# Reshaping a nanobody against Haem-NO-binding from Paracoccus homiensis

A phenylalanine on one of the target's helices sits at the centre of this site, flanked by hydrophobic patches and charged side chains. The target is the Haem-NO-binding protein of Paracoccus homiensis, possibly just one domain of it, and the binder is a 125-residue nanobody. Every structure and outcome here was computed, with the modelled interface as the basis for comparison, and none was measured.

Target sequence: MHRLVQRAIEEFIIANYGSDVWTKVATASRHRMTSDDETHGQKVMHAASGELRKPYVEMWEDLGAWLARLEPMRRLLRFSGRDFKDFLQNIVDLPDYTRMVVPDLKMPGMTVVTEDEVLRILVRRRDPEWIHAIAGVVRVMADDYGALGLIWVEPDGIAVQVSDDCFAEARDFHLGAGILREGLA

Starting nanobody: QVQLVESGGGVVQPGRSLRLSCAASGSISNLIVMGWYRQAPGKQRELVASILSAPGRTNYADSVKGRFTISRDNSKNTMYLQMNSLKPEDTAVYYCYALKLIGPGAPLVDFEDYWGQGTQVTVSS

Numbering runs sequentially along each chain, without an antibody scheme. The central phenylalanine is target Phe79. Mutations lay in the binder's three binding loops, CDR1 to CDR3, and the residues they touched belong to the target. Each variant was built on, and compared with, the best design so far.

## p.Leu99Phe

Leu99, in CDR3, only grazed target Arg75 and Phe79. With phenylalanine there, the nanobody was predicted to bind better, and the mutation was kept. The ring packed against Arg75, probably because a broad aromatic face suits arginine's long side chain. Further along the loop, the binder's backbone gained hydrogen bonds to target Arg7.

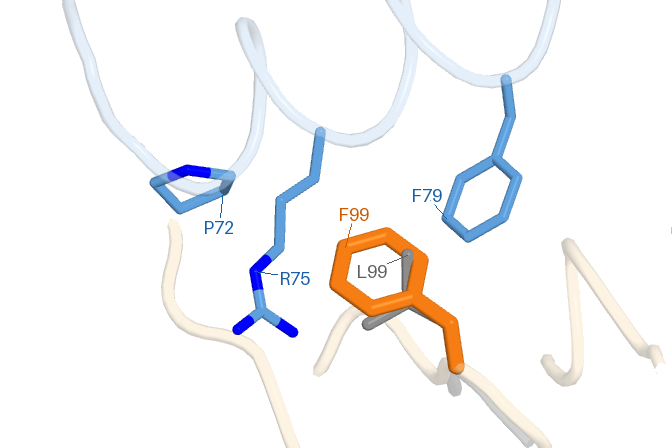
p.Leu99Phe beside target Pro72, Arg75 and Phe79, with the old side chain gray, the new one orange and target residues blue. Only one of the repeated predictions is pictured each time, with dashes for its possible hydrogen bonds; a bond that most other predictions lack is treated as absent in the text.

## p.Asn59Gln

Asn59, in CDR2, hydrogen-bonded to the backbone of target Phe79 and lay against Gly81. Lengthening it left the prediction essentially unchanged, and asparagine stayed. Glutamine bonded to the backbone of Arg82 instead, apparently trading one interaction for an equivalent.

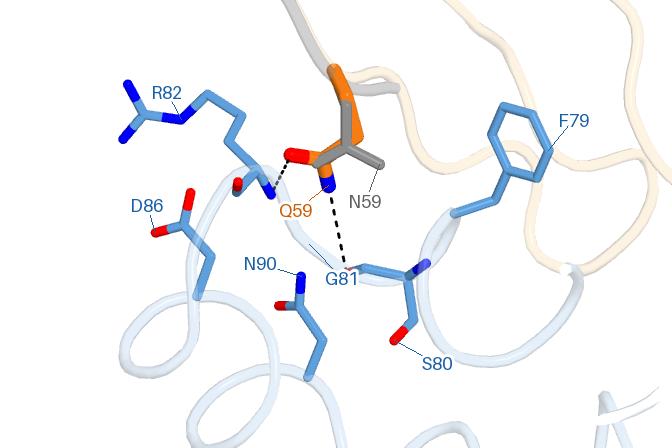
p.Asn59Gln near target Phe79, Gly81 and Arg82.

## p.Pro107Ser

Pro107, in CDR3, rested on target Trp66 and Leu70, with its backbone bonded to Arg7. Serine was predicted to stabilize the complex and was carried forward. It kept the bond but lost the packing, while binder Ala106 gained a backbone bond to Arg7 and binder Pro104 reached Leu4. Removing proline's constraint may have let the loop settle more favorably.

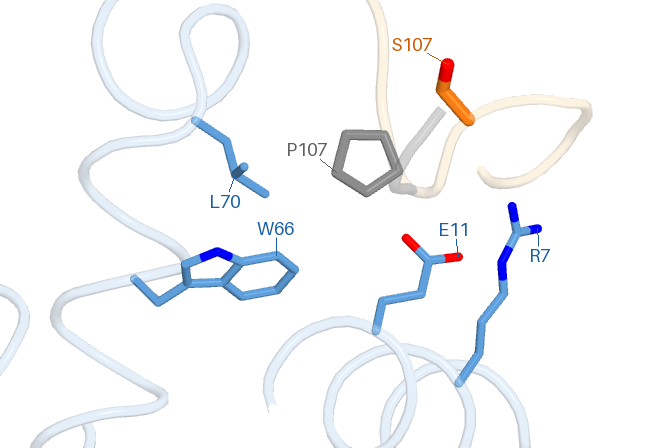
p.Pro107Ser near target Arg7, Trp66 and Leu70.

## p.Leu52Ser + p.Gly105Ser + p.Ser107Glu + p.Phe111Ala

Leu52, in CDR2, touched target Phe79 and Tyr97. In CDR3, the backbones of Gly105 and Ser107 held Arg7, and Phe111 covered Glu71, Pro72, Arg75 and Arg181. This variant came out far behind in the prediction and was dropped. Ser52 hydrogen-bonded to target Tyr97, but both Arg7 bonds disappeared and Ala111 reached only Pro72. The CDR3 losses plausibly dominated.

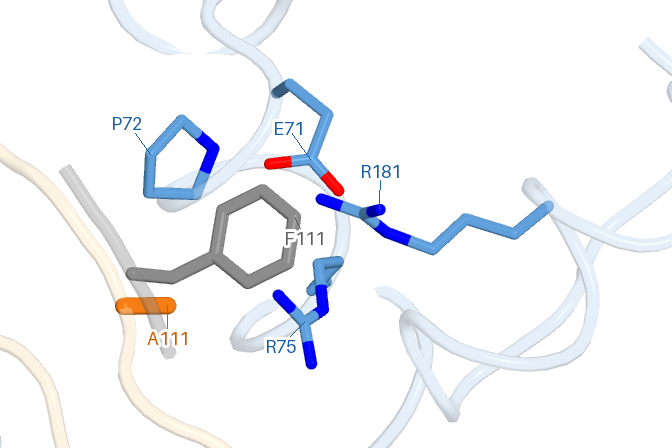
p.Phe111Ala beside target Glu71, Pro72, Arg75 and Arg181.

## p.Phe99Leu

Phe99 now leaned on target Arg75 and Leu76. Restoring leucine was predicted to destabilize the complex, so phenylalanine remained. Leucine scarcely reached Arg75 or Phe79, and binder Phe111 also lost Arg75, suggesting that the larger ring both filled space and supported neighboring contacts.

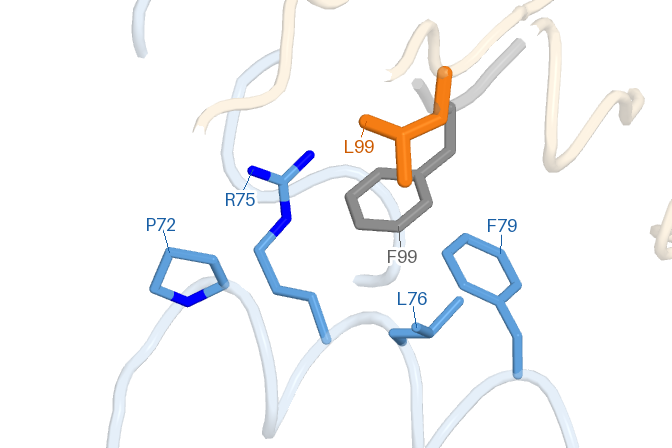
p.Phe99Leu beside target Arg75, Leu76 and Phe79.

## p.Leu52His + p.Gly105Asn + p.Ser107Ala + p.Leu108Pro

Leu52 contacted target Phe79 and Tyr97, Gly105 and Ser107 bonded to Arg7, and Leu108 nestled among Leu4, Arg7, Ala8 and Trp66. The combination was predicted to bind much worse and was discarded. No reliable pose emerged, so contacts cannot explain the result, although losing a glycine and adding a proline might have distorted CDR3.

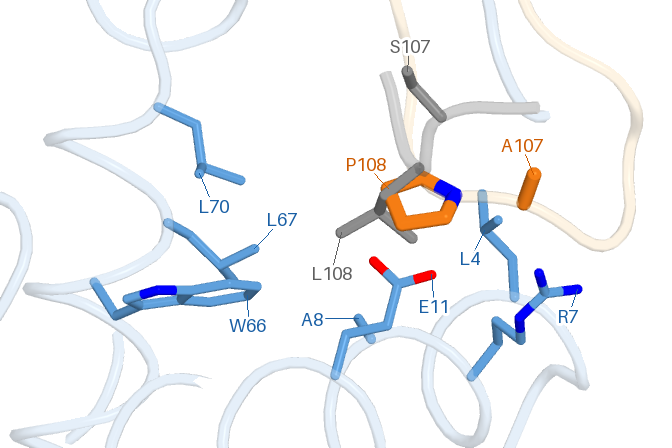
p.Leu108Pro and p.Ser107Ala near target Leu4, Arg7, Ala8 and Trp66.

## p.Gly103Glu + p.Pro104Leu + p.Phe111His

In CDR3, Gly103 brushed target Val101, Pro104 touched Leu4, and Phe111 spanned the patch around Pro72 and Arg75. The variant fell behind in the prediction and was set aside. Glu103 formed a salt bridge with Arg3 and His111 hydrogen-bonded to Arg75, but Leu104 found no stable partner and binder Ser107 released Arg7. The new polar contacts apparently did not compensate.

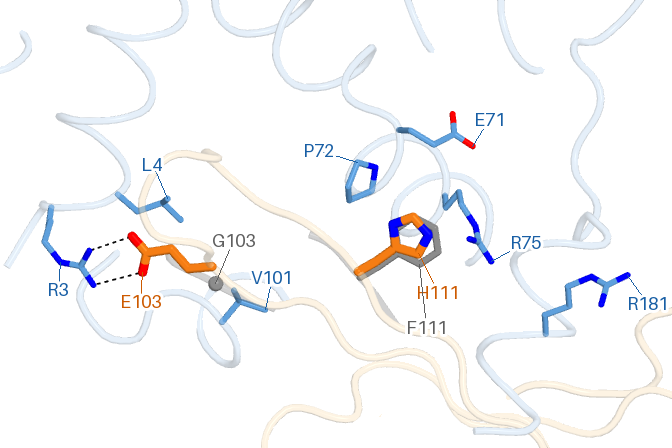
p.Phe111His and p.Gly103Glu with target Arg3, Leu4, Pro72 and Arg75.

## p.Ile32Tyr + p.Pro55Arg + p.Leu101Tyr + p.Asp113Ile

Ile32, in CDR1, touched target Met100, and Pro55, in CDR2, touched Asp93. In CDR3, Leu101 met Pro72 and Val101, while Asp113 skimmed Arg75. These mutations were predicted to destabilize the complex greatly, and none was kept. Tyr32 spread onto Leu76 and Tyr97, Arg55 paired with Asp96, Tyr101 retained only Val101, and Ile113 met Leu175. Binder Ser50 and Leu52 left Phe79, perhaps because the added bulk displaced CDR2.

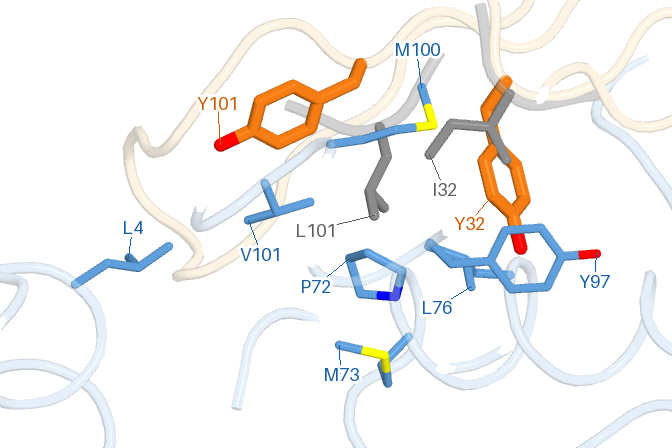
p.Ile32Tyr and p.Leu101Tyr among target Pro72, Leu76, Tyr97, Met100 and Val101.

## p.Ile32Leu + p.Ala54Pro + p.Pro104Gly

Ile32 sat on target Met100, Ala54 of CDR2 hovered by the same helix, and Pro104 touched Leu4. This variant came out ahead in the prediction and became the best design so far. Leu32 reached Leu76, Tyr97 and Met100, and Pro54 packed on Asp96 and Met100, while Gly104 made little contact. Closer packing around Met100 is a likely explanation, though no mutation was isolated.

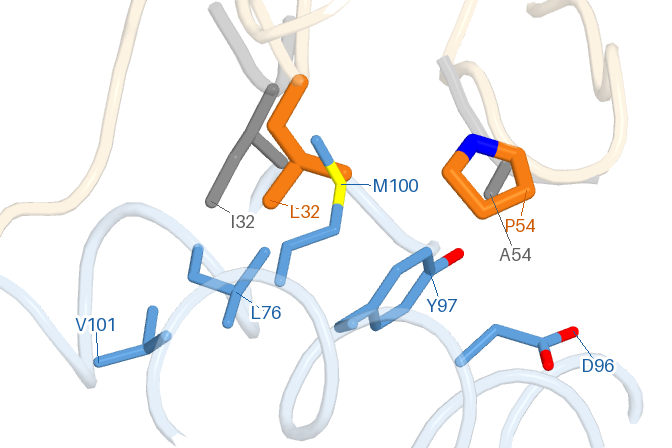
p.Ile32Leu and p.Ala54Pro against target Leu76, Asp96, Tyr97 and Met100.

## p.Leu52Val + p.Leu101Ile + p.Gly104Ile + p.Gly105Tyr

Leu52 lay on target Phe79, Ser80 and Tyr97, and Leu101 on Pro72 and Val101. Gly104 sat loosely near Arg7, to which Gly105 bonded. The resulting nanobody was predicted to bind worse and was dropped. Val52 lost Ser80 and Ile101 added Leu76, but Ile104 had no lasting contact, and binder positions 105 and 107 lost their Arg7 bonds. Bulky side chains may have prevented the turn that the glycines allowed.

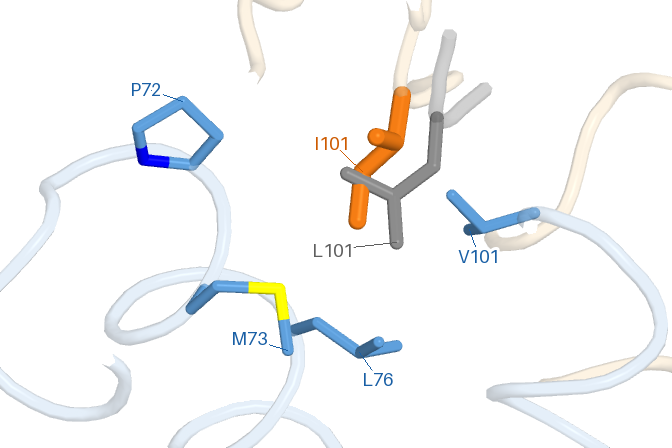
p.Leu101Ile beside target Pro72, Leu76 and Val101.

## p.Pro55Thr

Pro55 rested against target Asp93. Threonine came out level in the prediction and was not adopted. It added contact with Asp96 and a hydrogen bond to target Tyr97, but binder Leu52 and Phe99 slipped off Phe79, which may have cancelled the gain.

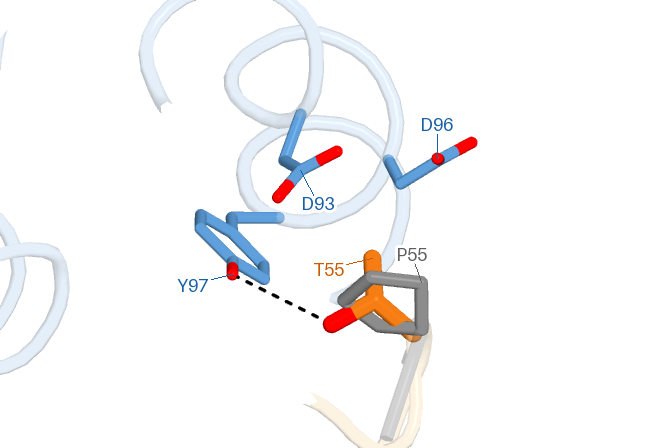
p.Pro55Thr beside target Asp93, Asp96 and Tyr97.

## p.Tyr97Asp + p.Gly105Asn + p.Ala106Val

The binder's own Tyr97, at the base of CDR3, packed against target Phe79 and Leu175, while Gly105 and Ala106 offered their backbones to Arg7. The variant finished far behind in the prediction and was discarded. Without a dependable pose the cause is uncertain, but a charge against hydrophobic residues and a stiffer turn could both have been costly.

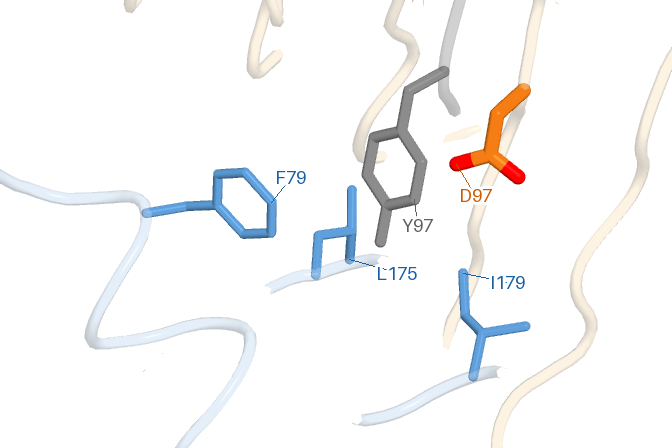
p.Tyr97Asp near target Phe79, Leu175 and Ile179.

## p.Ser53Asp + p.Leu101Gln + p.Ser107Glu

Ser53, in CDR2, grazed target Met100, Leu101 touched Pro72 and Val101, and Ser107 bonded to Arg7. A large destabilization of the complex was predicted, and the set was rejected. The model could not place the nanobody with confidence. Polar groups facing hydrophobic surfaces are one possible cause.

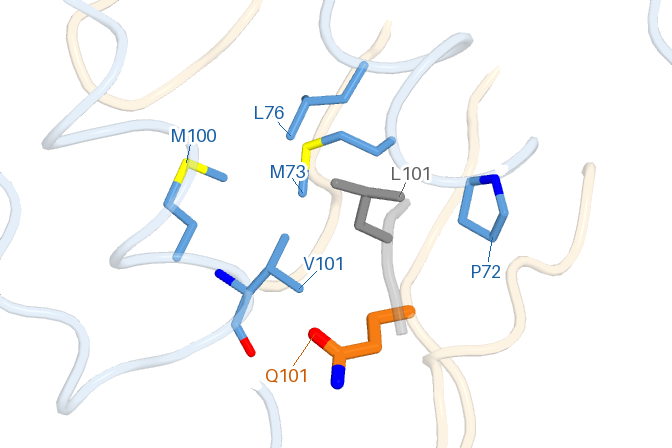
p.Leu101Gln near target Pro72, Leu76 and Val101.

## p.Leu101Phe + p.Asp110Thr + p.Phe111Tyr

In CDR3, Leu101 met target Pro72 and Val101, Asp110 hardly reached Pro72, and Phe111 covered Pro72 and Arg75. Predicted binding stayed about the same, so the best design so far stood. Phe101 added Met73 and Leu76, Thr110 remained peripheral, and Tyr111 hydrogen-bonded to Arg75. Losses elsewhere, including binder Ser107's bond to Arg7, may have offset these gains.

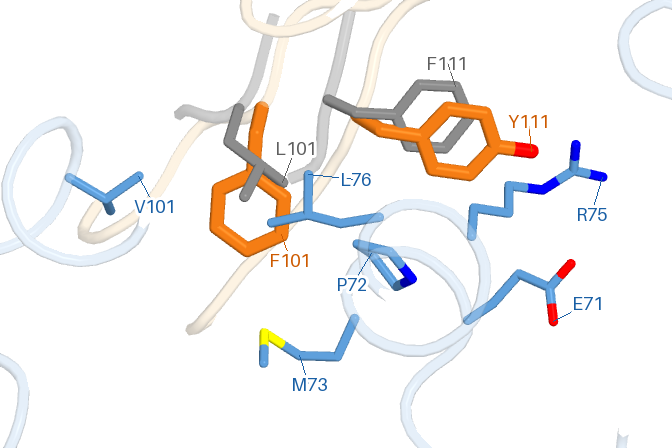
p.Leu101Phe and p.Phe111Tyr with target Pro72, Met73, Arg75 and Leu76.

## p.Leu32Tyr + p.Ser53Val + p.Leu108Arg

Leu32 bridged target Leu76, Tyr97 and Met100, Ser53 brushed Met100, and Leu108 sat among Leu4, Arg7, Ala8 and Trp66. The mutations were predicted to destabilize the complex and were not retained. The pose shifted: Tyr32 kept only Met100, Val53 had no consistent partner, and Arg108 merely approached Glu11. A largely hydrophobic niche beside an arginine probably suited another positive charge poorly.

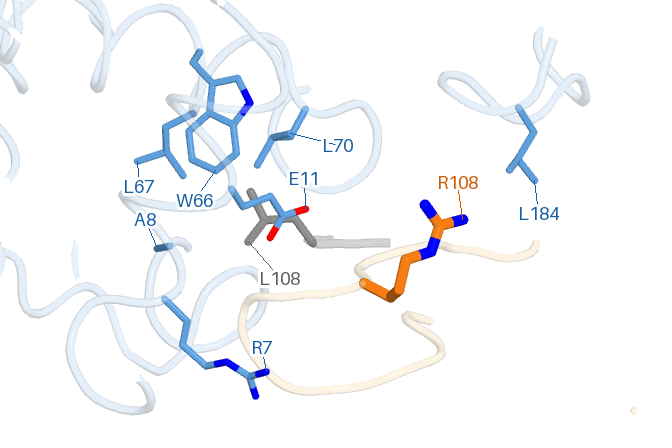
p.Leu108Arg near target Arg7, Ala8, Glu11 and Trp66.

## p.Asn30Ser + p.Leu52Ser + p.Pro55Thr + p.Gly103Ile

Asn30, in CDR1, skimmed target Met100, Leu52 touched Phe79, Ser80 and Tyr97, Pro55 touched Asp93, and Gly103 barely met Val101. This variant was predicted to bind better and was kept. Ser30 stayed marginal, Ser52 hydrogen-bonded to target Tyr97, Thr55 added Asp96, and Ile103 packed against Leu4, Val101 and Val102. Filling that hydrophobic space plausibly helped, but the credit cannot be divided. Since p.Leu52Ser had also appeared in a variant far behind, its effect alone is unknown.

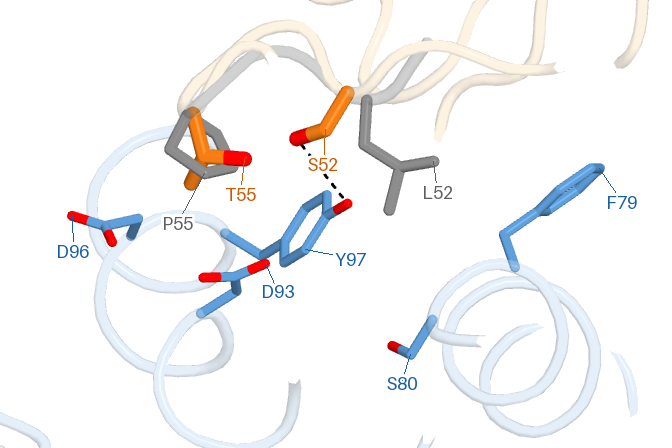
p.Pro55Thr and p.Leu52Ser beside target Phe79, Asp93, Asp96 and Tyr97.

## The final design

That last variant was the overall best, far ahead of the start in the prediction and with a confidently modelled interface. It carried p.Asn30Ser + p.Ile32Leu + p.Leu52Ser + p.Ala54Pro + p.Pro55Thr + p.Leu99Phe + p.Gly103Ile + p.Pro104Gly + p.Pro107Ser.

Final nanobody: QVQLVESGGGVVQPGRSLRLSCAASGSISSLLVMGWYRQAPGKQRELVASISSPTGRTNYADSVKGRFTISRDNSKNTMYLQMNSLKPEDTAVYYCYAFKLIIGGASLVDFEDYWGQGTQVTVSS

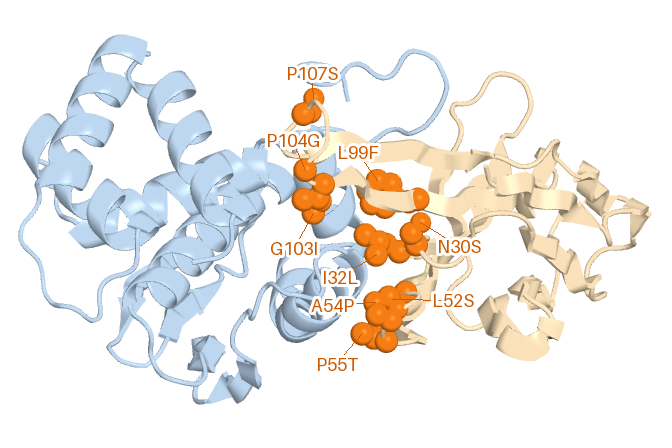
The whole final complex, with the target pale blue, the binder pale orange and side chains that differ from the start as orange spheres.

## What this target wants from a binder

The predictions favor hydrophobic cover for target Phe79, supplied by binder Val33, Tyr97 and Phe99. Phenylalanine over leucine at binder position 99, against target Arg75, is the best-supported choice, having been tested in both directions. Aromatic residues also suited binder position 111. Elsewhere the favored binder side chains were nonpolar: Leu32 and Pro54 around target Met100, Ile103 by Val101, and Leu108 by Trp66.

Target Arg7 was held by the binder's backbone, and the predictions favor a small, flexible CDR3 tip there: Gly104, Gly105, Ala106 and Ser107. At the rim, binder Arg57, Asp62 and Asp113 paired with target Asp93, Arg82 and Arg75, respectively, though none was tested alone.

The predictions argue against replacing binder Gly105, shrinking Phe111 or putting charges on the hydrophobic patches. These warnings rest on combined mutations, so they describe patterns rather than isolated causes.